Target: nucleotidyltransferase domain-containing protein from Bacillota.

Target sequence: MLKKINFQNRKIDLLLMDLEKRLKNIYGEKLKKILLYGSYARGDNDEESDLDIMLLLDMDEEEIKRKQGRLLDVVVDLTTQYGIVLSIIENNYDHFYEWAEVLPFFANIKREGIDIYG

Starting minibinder sequence: MKKLPSLKLTRKDKKKGITIKTKASYDPEKQILMIEQNITRKKDGKESKTFMPMYIGLKGVKKEKKKKDNLNGITIFAKRTIDKLLRASLSV

Predicted structure:
């Protein structure tokens, strides 16, 4: 299910919808959450801002490595198609929430992040 | 045989009683930042390890719309990401 986000740019909405479809095709049920963070989530983005995404997956290191080529292809393809640099970081779902109150990076994402999926 | 740039850092947060060990290496050809983090809590010795690769679509912007040097942009991005991951004393 895609959560509706009120973005000022229709291009970003289309990119995120396309991204969700492609990620579900790669990860299936292992895809637990897609989080938008960074300047686009805060609303202070500019023309040179990356679109920052965190993926939370029910996967370990070996599972993640086996799919890296497919994910990189999606990242490059969508960057080309929409003209916005897409930046994706992956993390284990349980690990993220276990440490989110302690680690500054995770805490910031939990506080400012926008749920795109999950 | 080409070695990838890498960084190893250890941070201790005494108020939270944790040690954070981060190993990061960057593959400039694939534009993937490989991040591994190991967290140990002093109180009970609990240990948690995670692998957090980061992907940047800069190859998709190589045409006329690129405004920054690809190498410089990748390096700055990797450094900023690593700095964010390692700062235990910043806003939490």
């Amino acid at each position: 299910m895609l959560k509706k986000i009120n973005f000022q740019n229709r291009k970003i909405d289309l990119l995120l919808m396309d991204l969700e479809k492609r990620l579900k095709n790669i990860y299936g049920e292992k895809l637990k959450k897609i989080l938008l963070y960074g300047s686009y989530a805060r609303g202070d983005n500019d023309e040179e801002s990356d679109l920052d995404i965190m993926l939370l997956l029910d996967m370990d290191e070996e599972e993640i490595k086996r799919k890296q080529g497919r994910l990189l292809d999606v990242v490059v393809d969508l960057t080309t198609q929409y003209g916005i640099v897409l930046s994706i970081i992956e993390n284990n779902y349980d690990h993220f929430y276990e440490w989110a109150e302690v680690l500054p990076f995770f805490a910031n994402i939990k506080r400012e992040g926008i749920d795109i999926y999950g | 045989m080409k070695k990838l740039p890498s960084l190893k850092l250890t941070r201790k947060d005494k108020k939270k009683g944790i040690t954070i060990k981060t190993k990061a290496s960057y593959d400039p050809e694939k534009q993937i930042l490989m991040i591994e983090q190991n967290i140990t809590r002093k109180k009970d010795g609990k240990e948690s390890k995670t692998f957090m690769p980061m992907y940047i679509g800069l190859k998709g912007v190589k045409k006329e719309k690129k405004k920054k040097d690809n190498l410089n942009g990748i390096t700055i991005f990797a450094k900023r990401t690593i700095d964010k991951l390692l700062r235990a004393s910043l806003s939490v």

All structures and outcomes here are computed predictions, and none is a laboratory measurement.

## Candidate 1

What does K46R+I56L+L58M+K84R do to the starting binder?

Result: Computed binding goes down, and the starting design remains the running best. In binder strand 4, R46 keeps the lysine's salt bridge to target E98, while L56 loses the isoleucine's faint contacts. In the following loop, M58 gives up the leucine's packing against target V85. Loop position 84 has no steady contact either way. Lost hydrophobic contact may contribute, but the binder also shifts, and no single mutation can be blamed.

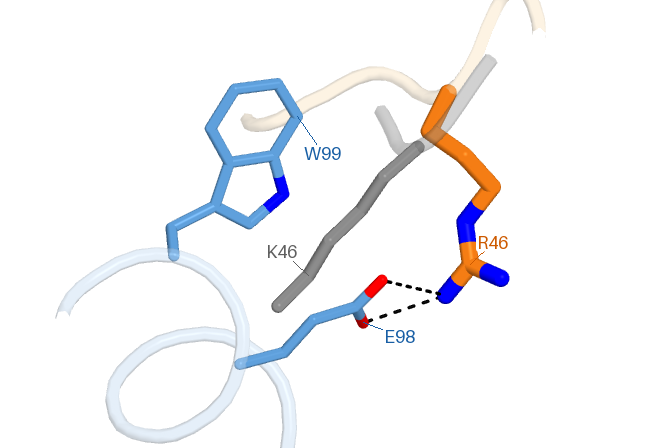
K46R near target E98 and W99, with the old binder overlaid on the new pose; old side chains are gray, new ones orange and target residues blue. Only one of the repeated predictions is pictured each time, with dashes for its possible hydrogen bonds; some don't hold up in repeat predictions, and the text doesn't count them.

## Candidate 2

How does the binder respond to A24L+P53N, in strands 2 and 4?

Result: Computed binding goes up, making this the running best. Binder position 24 stays out of contact. N53 keeps the proline's backbone hydrogen bond and packing with target E90 but no longer touches I64. The pose shifts: binder K30 gains a salt bridge to target D73, and binder I32 meets target V75. Proline lacks a backbone NH and fits strands poorly, so replacing it may help, though A24L could share the credit.

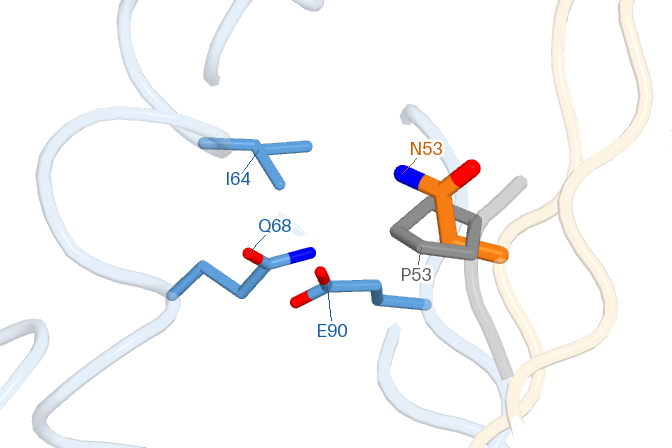
P53N beside target I64, Q68 and E90.

## Candidate 3

What happens with I82S, in binder strand 6?

Result: Computed binding rises, and S82 is carried forward. Neither side chain has a steady target contact. Elsewhere, binder K63 gains a hydrogen bond to the backbone of target E48, and binder K66 and K68 form salt bridges with target D50, while binder K59 loses its backbone bonds to target T79 and T80. The effect appears indirect, perhaps a rearrangement that brings lysines to this acidic loop.

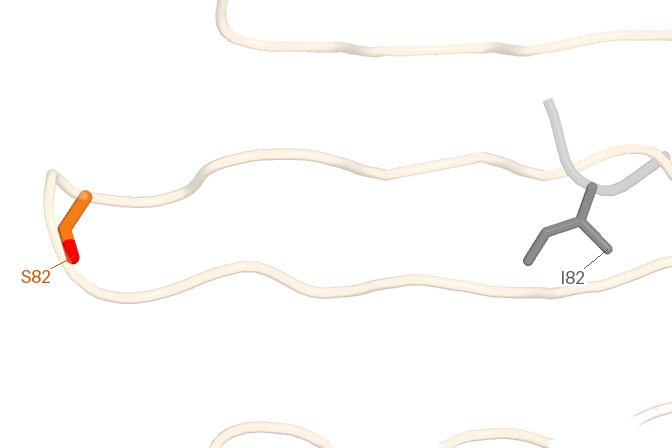
I82S, with the old binder overlaid on the new pose and no target residue close enough to draw.

## Candidate 4

Does K30M+I32V, at a binder loop and the start of strand 3, make a difference?

Result: Computed binding is about unchanged, so the running best stays. M30 trades the lysine's salt bridge to target D73 for contact with L72, while still touching V76. The smaller V32 only grazes target L72 and V76, where isoleucine nestled against both and V75. Hydrophobic contact gained at one position may offset losses at the other.

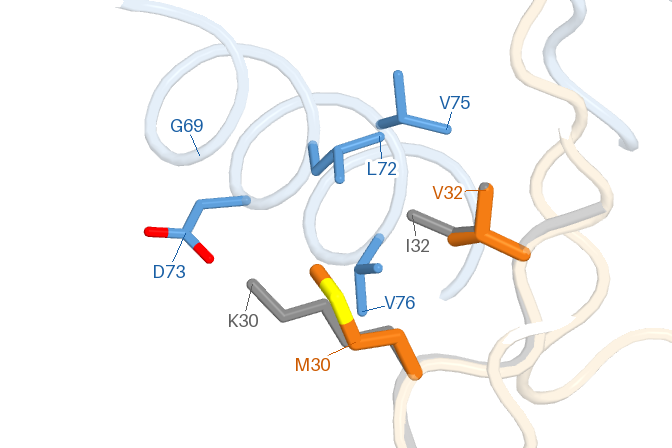
K30M+I32V facing target L72, D73, V75 and V76.

## Candidate 5

What follows from M52R+Y55F, both in binder strand 4?

Result: Computed binding drops, and the pair is set aside. R52 touches the same target residues as methionine, I89, F105 and F106, but brings a charge into that hydrophobic patch. F55 keeps the tyrosine's packing and its backbone bond to target I88, yet lacks the hydroxyl that bonded to target Q68 and E90. Either change could be costly, and this candidate cannot separate them.

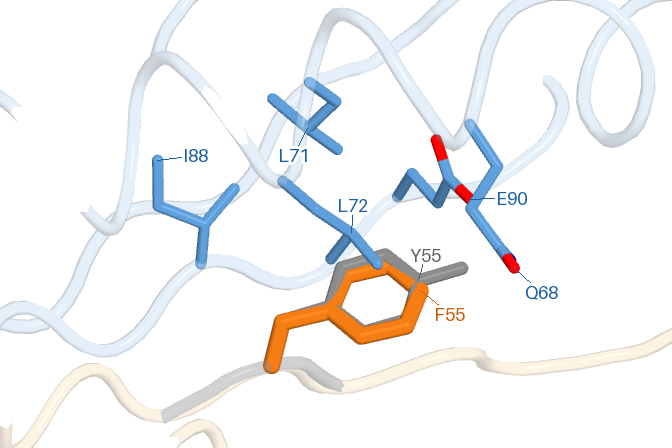
Y55F among target Q68, L71, L72, I88 and E90.

## Candidate 6

What is the effect of S48K, in binder strand 4?

Result: Computed binding holds about level, and the mutation is not kept. Serine only brushed target W99, whereas lysine lies against its ring and forms a salt bridge with target E98. The chemistry is complementary, but an exposed salt bridge may earn little because water already solvates both charges.

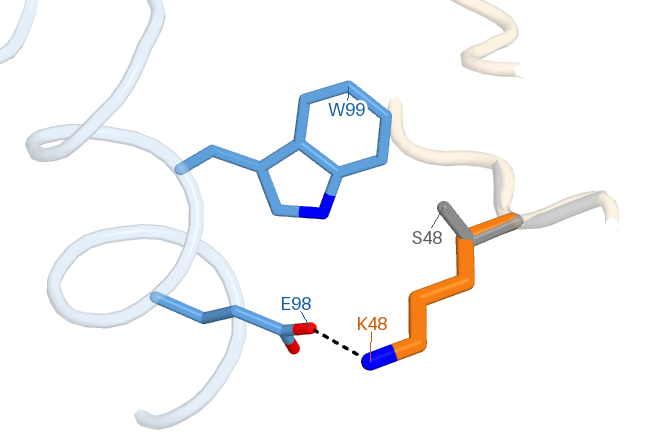
S48K next to target E98 and W99.

## Candidate 7

Does D69L, in binder strand 5, alter the prediction?

Result: There is little change in computed binding, and D69 stays. Neither residue contacts the target steadily. Binder K63 and K66 lose their salt bridges to target D50, while binder K59 regains backbone bonds to target T79 and T80. These indirect changes may roughly cancel.

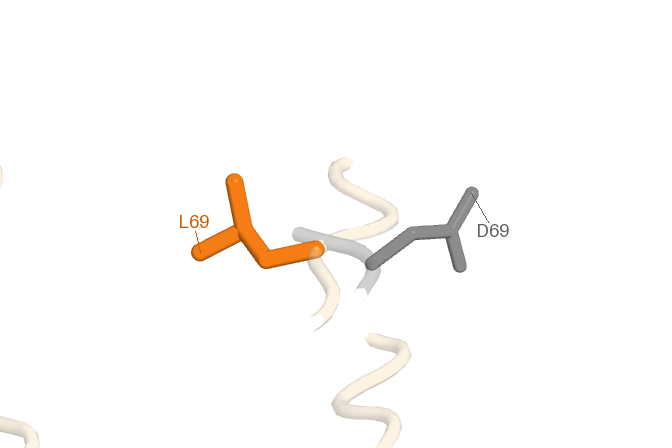
D69L, with no target residue near enough to show.

## Candidate 8

How does S48Y fare in binder strand 4?

Result: Computed binding goes down sharply, and the running best stands. Where serine skimmed target W99, tyrosine hydrogen-bonds to N91 and presses against H95, W99 and F106. The pose shifts, and binder K16, I18 and R41 lose their contacts with target V102. Since lysine was tolerated, length alone is an unlikely cause. The rigid ring probably gains its contacts by displacing the binder.

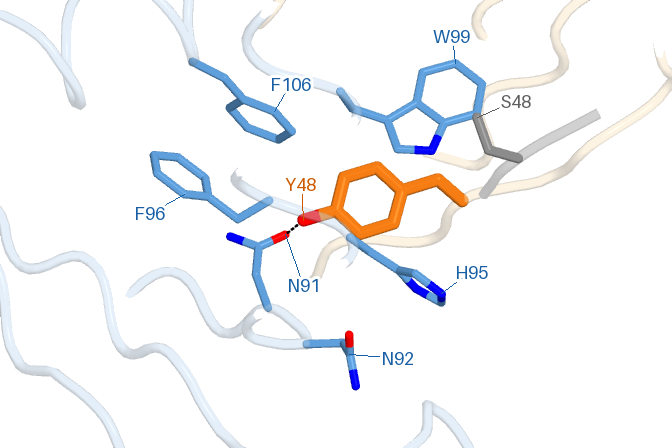
S48Y near target N91, H95, W99 and F106, with the old binder overlaid on the new pose.

## Candidate 9

What comes of K49L+Y55H, both in binder strand 4?

Result: Computed binding stays much the same, and neither mutation is adopted. L49, like the lysine, is only marginally in touch with target H95 and W99. H55 loses the tyrosine's hydrogen bond to target Q68 and its contact with L71. It still lies against Q68 and L72, hydrogen-bonds to E90 and pairs with the I88 backbone, which may be enough.

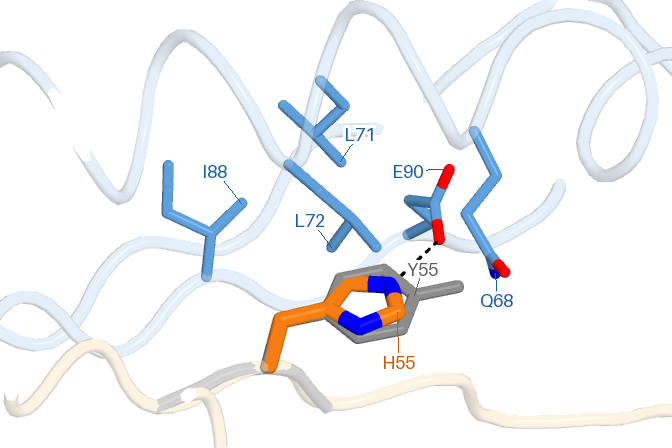
Y55H with target Q68, L71, L72, I88 and E90.

## Candidate 10

What does I39R+K59Y do, in binder strand 3 and the loop after strand 4?

Result: Computed binding falls steeply, so the pair is discarded. I39 rested against target W99 and L103, while arginine keeps W99, loses L103 and bridges to E98. Y59 settles against target T80, which lysine only grazed. Binder K16 also loses its bond to the target V102 backbone. A salt bridge may be a poor substitute for hydrophobic packing here, although K59Y could also be responsible.

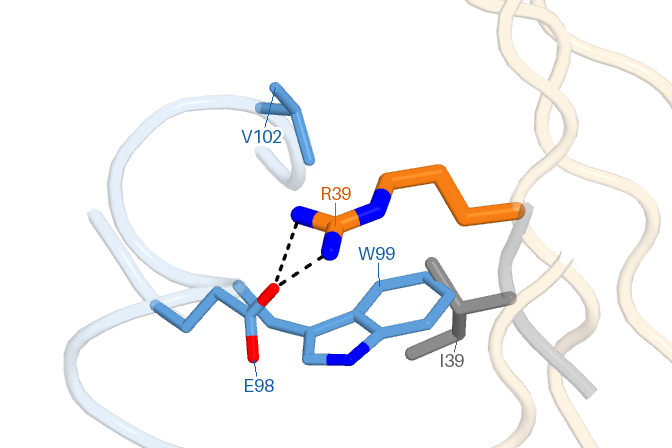
I39R near target E98, W99 and V102, with the old binder overlaid on the new pose.

## Candidate 11

Where does R41K+Y55L, in binder strands 3 and 4, leave the design?

Result: Computed binding scarcely moves, and the running best is retained. K41 keeps the arginine's contact with target W99 but loses V102. L55 gives up the tyrosine's hydrogen bonds to target Q68 and E90, while preserving contact with L71 and L72 and the backbone bond to I88. Position 55 therefore seems able to manage without a ring or a hydroxyl.

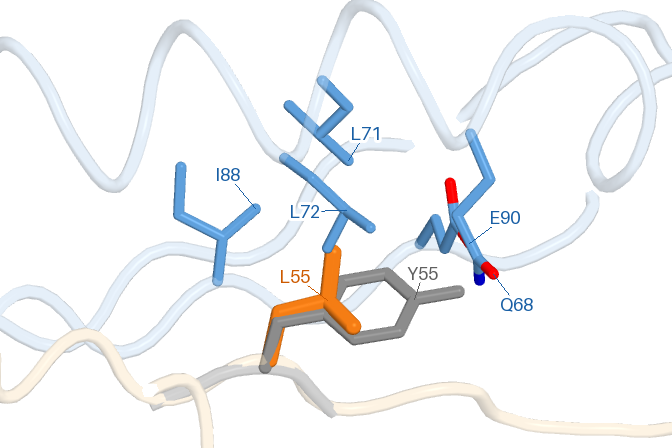
Y55L beside target Q68, L71, L72, I88 and E90.

## Candidate 12

What happens when the binder takes E36N+N53A+Y55Q+L58V?

Result: Computed binding goes down, and none of these is kept. The pose shifts and strand 4 changes partners: A53 pairs with the backbone of target I88 instead of E90, and Q55 leaves the tyrosine's site for target V76 and T79. Loop residue V58 loses target V85, and N36 in strand 3 loses a faint contact with target Q68. The slipped strand is a plausible cause, but it cannot be assigned to one mutation.

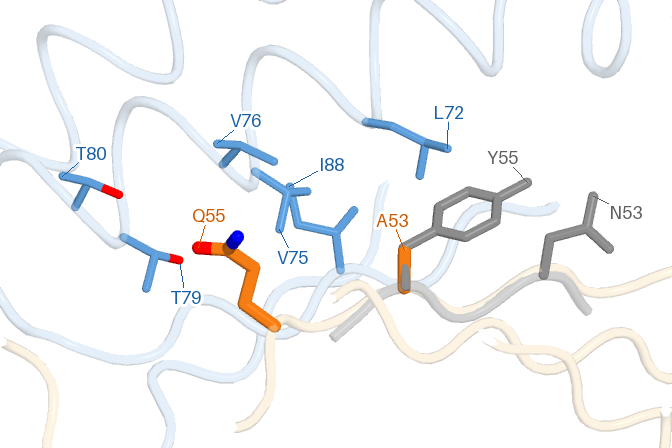
Y55Q+N53A near target L72, V76, T79 and I88, with the old binder overlaid on the new pose.

## Candidate 13

How does Y55F+K59Q+V61I+K63G, in binder strand 4 and the next loop, compare?

Result: Computed binding is roughly level, leaving the running best in place. F55 again keeps the packing and loses the hydroxyl's bonds. Q59 remains as peripheral as the lysine. I61 adds target T79 to the valine's contacts with G83, I84 and V85, while G63 loses the lysine's links to target E48 and D50. Y55F being tolerated here points toward M52R as the cause of the drop in candidate 5, though compensation is possible.

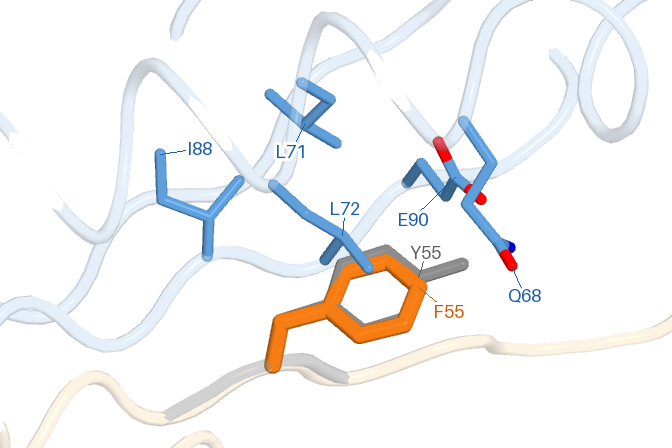
Y55F near target Q68, L71, L72, I88 and E90.

## Candidate 14

Does L71I, in binder strand 5, change anything?

Result: Computed binding shows no real change, and the binder keeps its leucine. Both side chains rest against target F105. That ring appears to accept either branching pattern in a hydrophobic partner of this size.

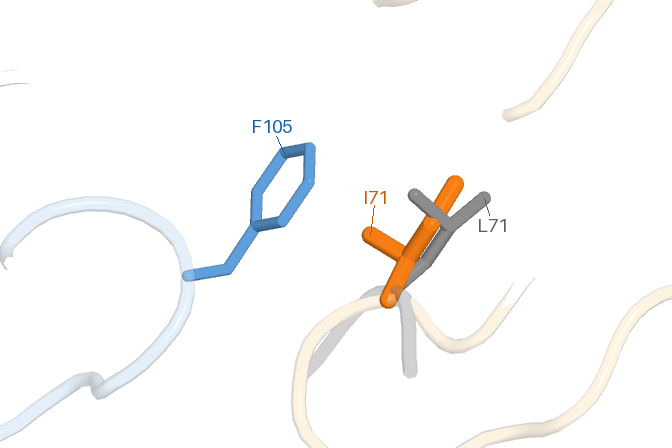
L71I against target F105.

## Candidate 15

What does F51H do in binder strand 4?

Result: Computed binding remains about the same, so F51 stays. Phenylalanine contacted target E61, I64 and N91. Histidine loses the packing with I64 and N91, adds a hydrogen bond to E61 and keeps the backbone bond to N91. At this partly polar site, the new bond may make up for lost packing.

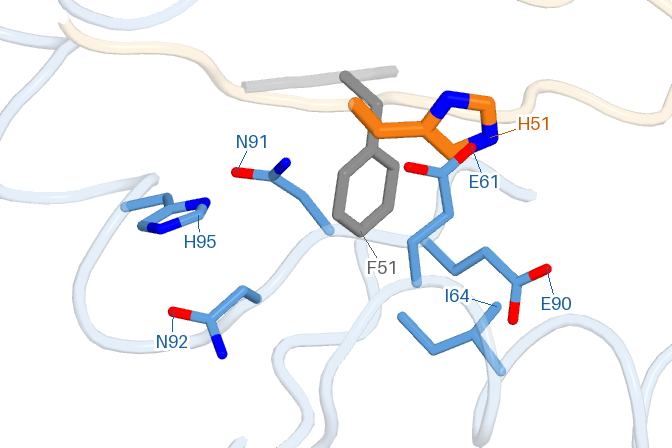
F51H near target E61, I64 and N91.

## Candidate 16

What is the outcome of G57A, near the end of binder strand 4?

Result: Computed binding is essentially flat, and glycine is retained. Alanine preserves the backbone bond to target L86, and its methyl group meets V75, V76 and T79. Meanwhile binder K30, I32 and L58 lose contact with target V76, V75 and V85, respectively. The methyl seems to redistribute packing without a net gain.

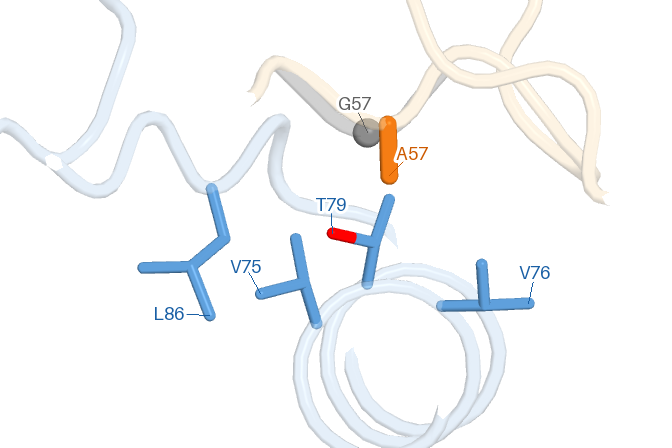
G57A facing target V75, V76, T79 and L86.

## Candidate 17

How does the binder do with S48K+L71I+F77K+S89K?

Result: Computed binding goes up, and this becomes the running best. Binder K48 again bridges to target E98 and lies against W99, and binder I71 keeps the contact with target F105, now joined by binder N72. Positions 77 and 89, in binder strands 6 and 7, have no steady target contact before or after. S48K and L71I were each neutral alone, so the gain may come from the other lysines or from the combination. The contacts do not settle which.

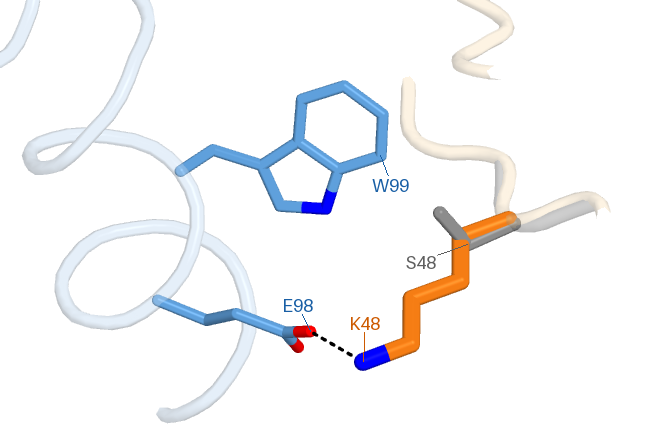
S48K alongside target E98 and W99.

## Candidate 18

What does M52K do in binder strand 4?

Result: Down goes computed binding, and methionine stays. Lysine touches the same target I89, F105 and F106, while binder N53 loses its packing against target E90. Together with M52R, this suggests that the hydrophobic patch disfavors a positive charge, even on a side chain long enough to reach it.

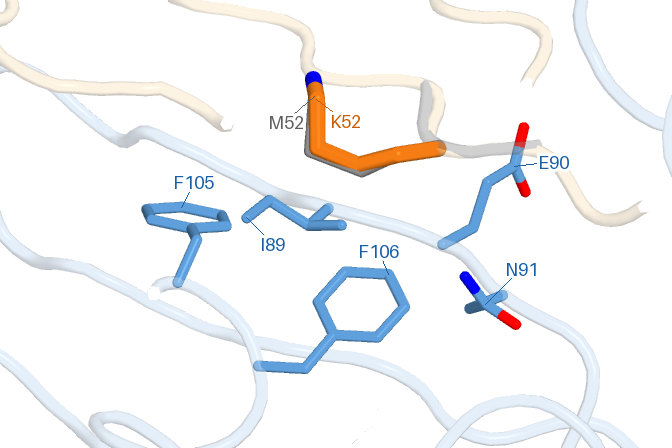
M52K against target I89, F105 and F106.

## Candidate 19

Does I20L, in binder strand 2, have an effect?

Result: Computed binding hardly differs, and I20 remains. Isoleucine only brushed target L103, and leucine makes no steady contact, so there was probably little to lose.

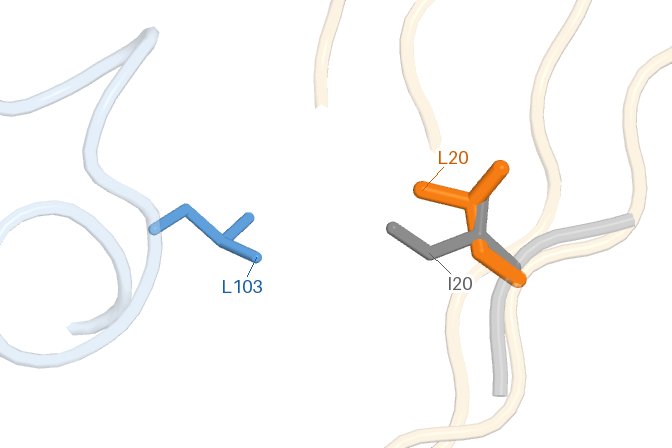
I20L near target L103.

## What this target wants

The best design overall is candidate 17, which carries A24L+S48K+P53N+L71I+F77K+I82S+S89K. Its computed binding is far above that of the start, and its interface is predicted with confidence.

Final sequence: MKKLPSLKLTRKDKKKGITIKTKLSYDPEKQILMIEQNITRKKDGKEKKTFMNMYIGLKGVKKEKKKKDNINGITIKAKRTSDKLLRAKLSV

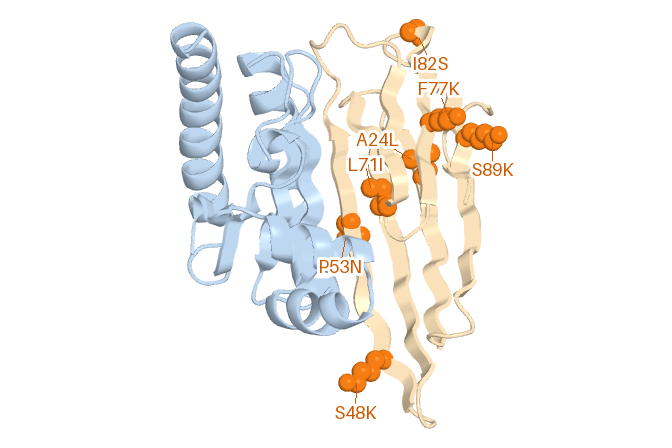
The final complex, with the target pale blue, the binder pale orange and side chains that differ from the start as orange spheres.

The predictions favor a binder strand paired along the target's own, with binder positions 53, 55 and 57 bonding to the backbones of target E90, I88 and L86. Position 53 appears to suit asparagine better than proline, though that mutation was never isolated.

Hydrophobic contacts flank this pairing. Binder position 52 favors an uncharged, greasy side chain such as methionine against target I89, F105 and F106, and binder position 71 takes leucine or isoleucine against F105. At binder position 55, tyrosine, phenylalanine, histidine and leucine all keep the backbone pairing and reach target L72. The best design also sets binder I39 against target W99 and L103, binder I32 against target L72, V75 and V76, and binder V61 against target I84 and V85.

Around the edge, binder lysines meet target acids: K30 with D73, K48 with E98, and K63, K66 and K68 with D50. The bridges at 30, 48 and 63 each seem dispensable, and positions out of contact, such as 82, can still matter.

The predictions argue against a positive charge at binder position 52 and against tyrosine at 48. They also disfavor I39R+K59Y and combinations that slide the paired strand out of register.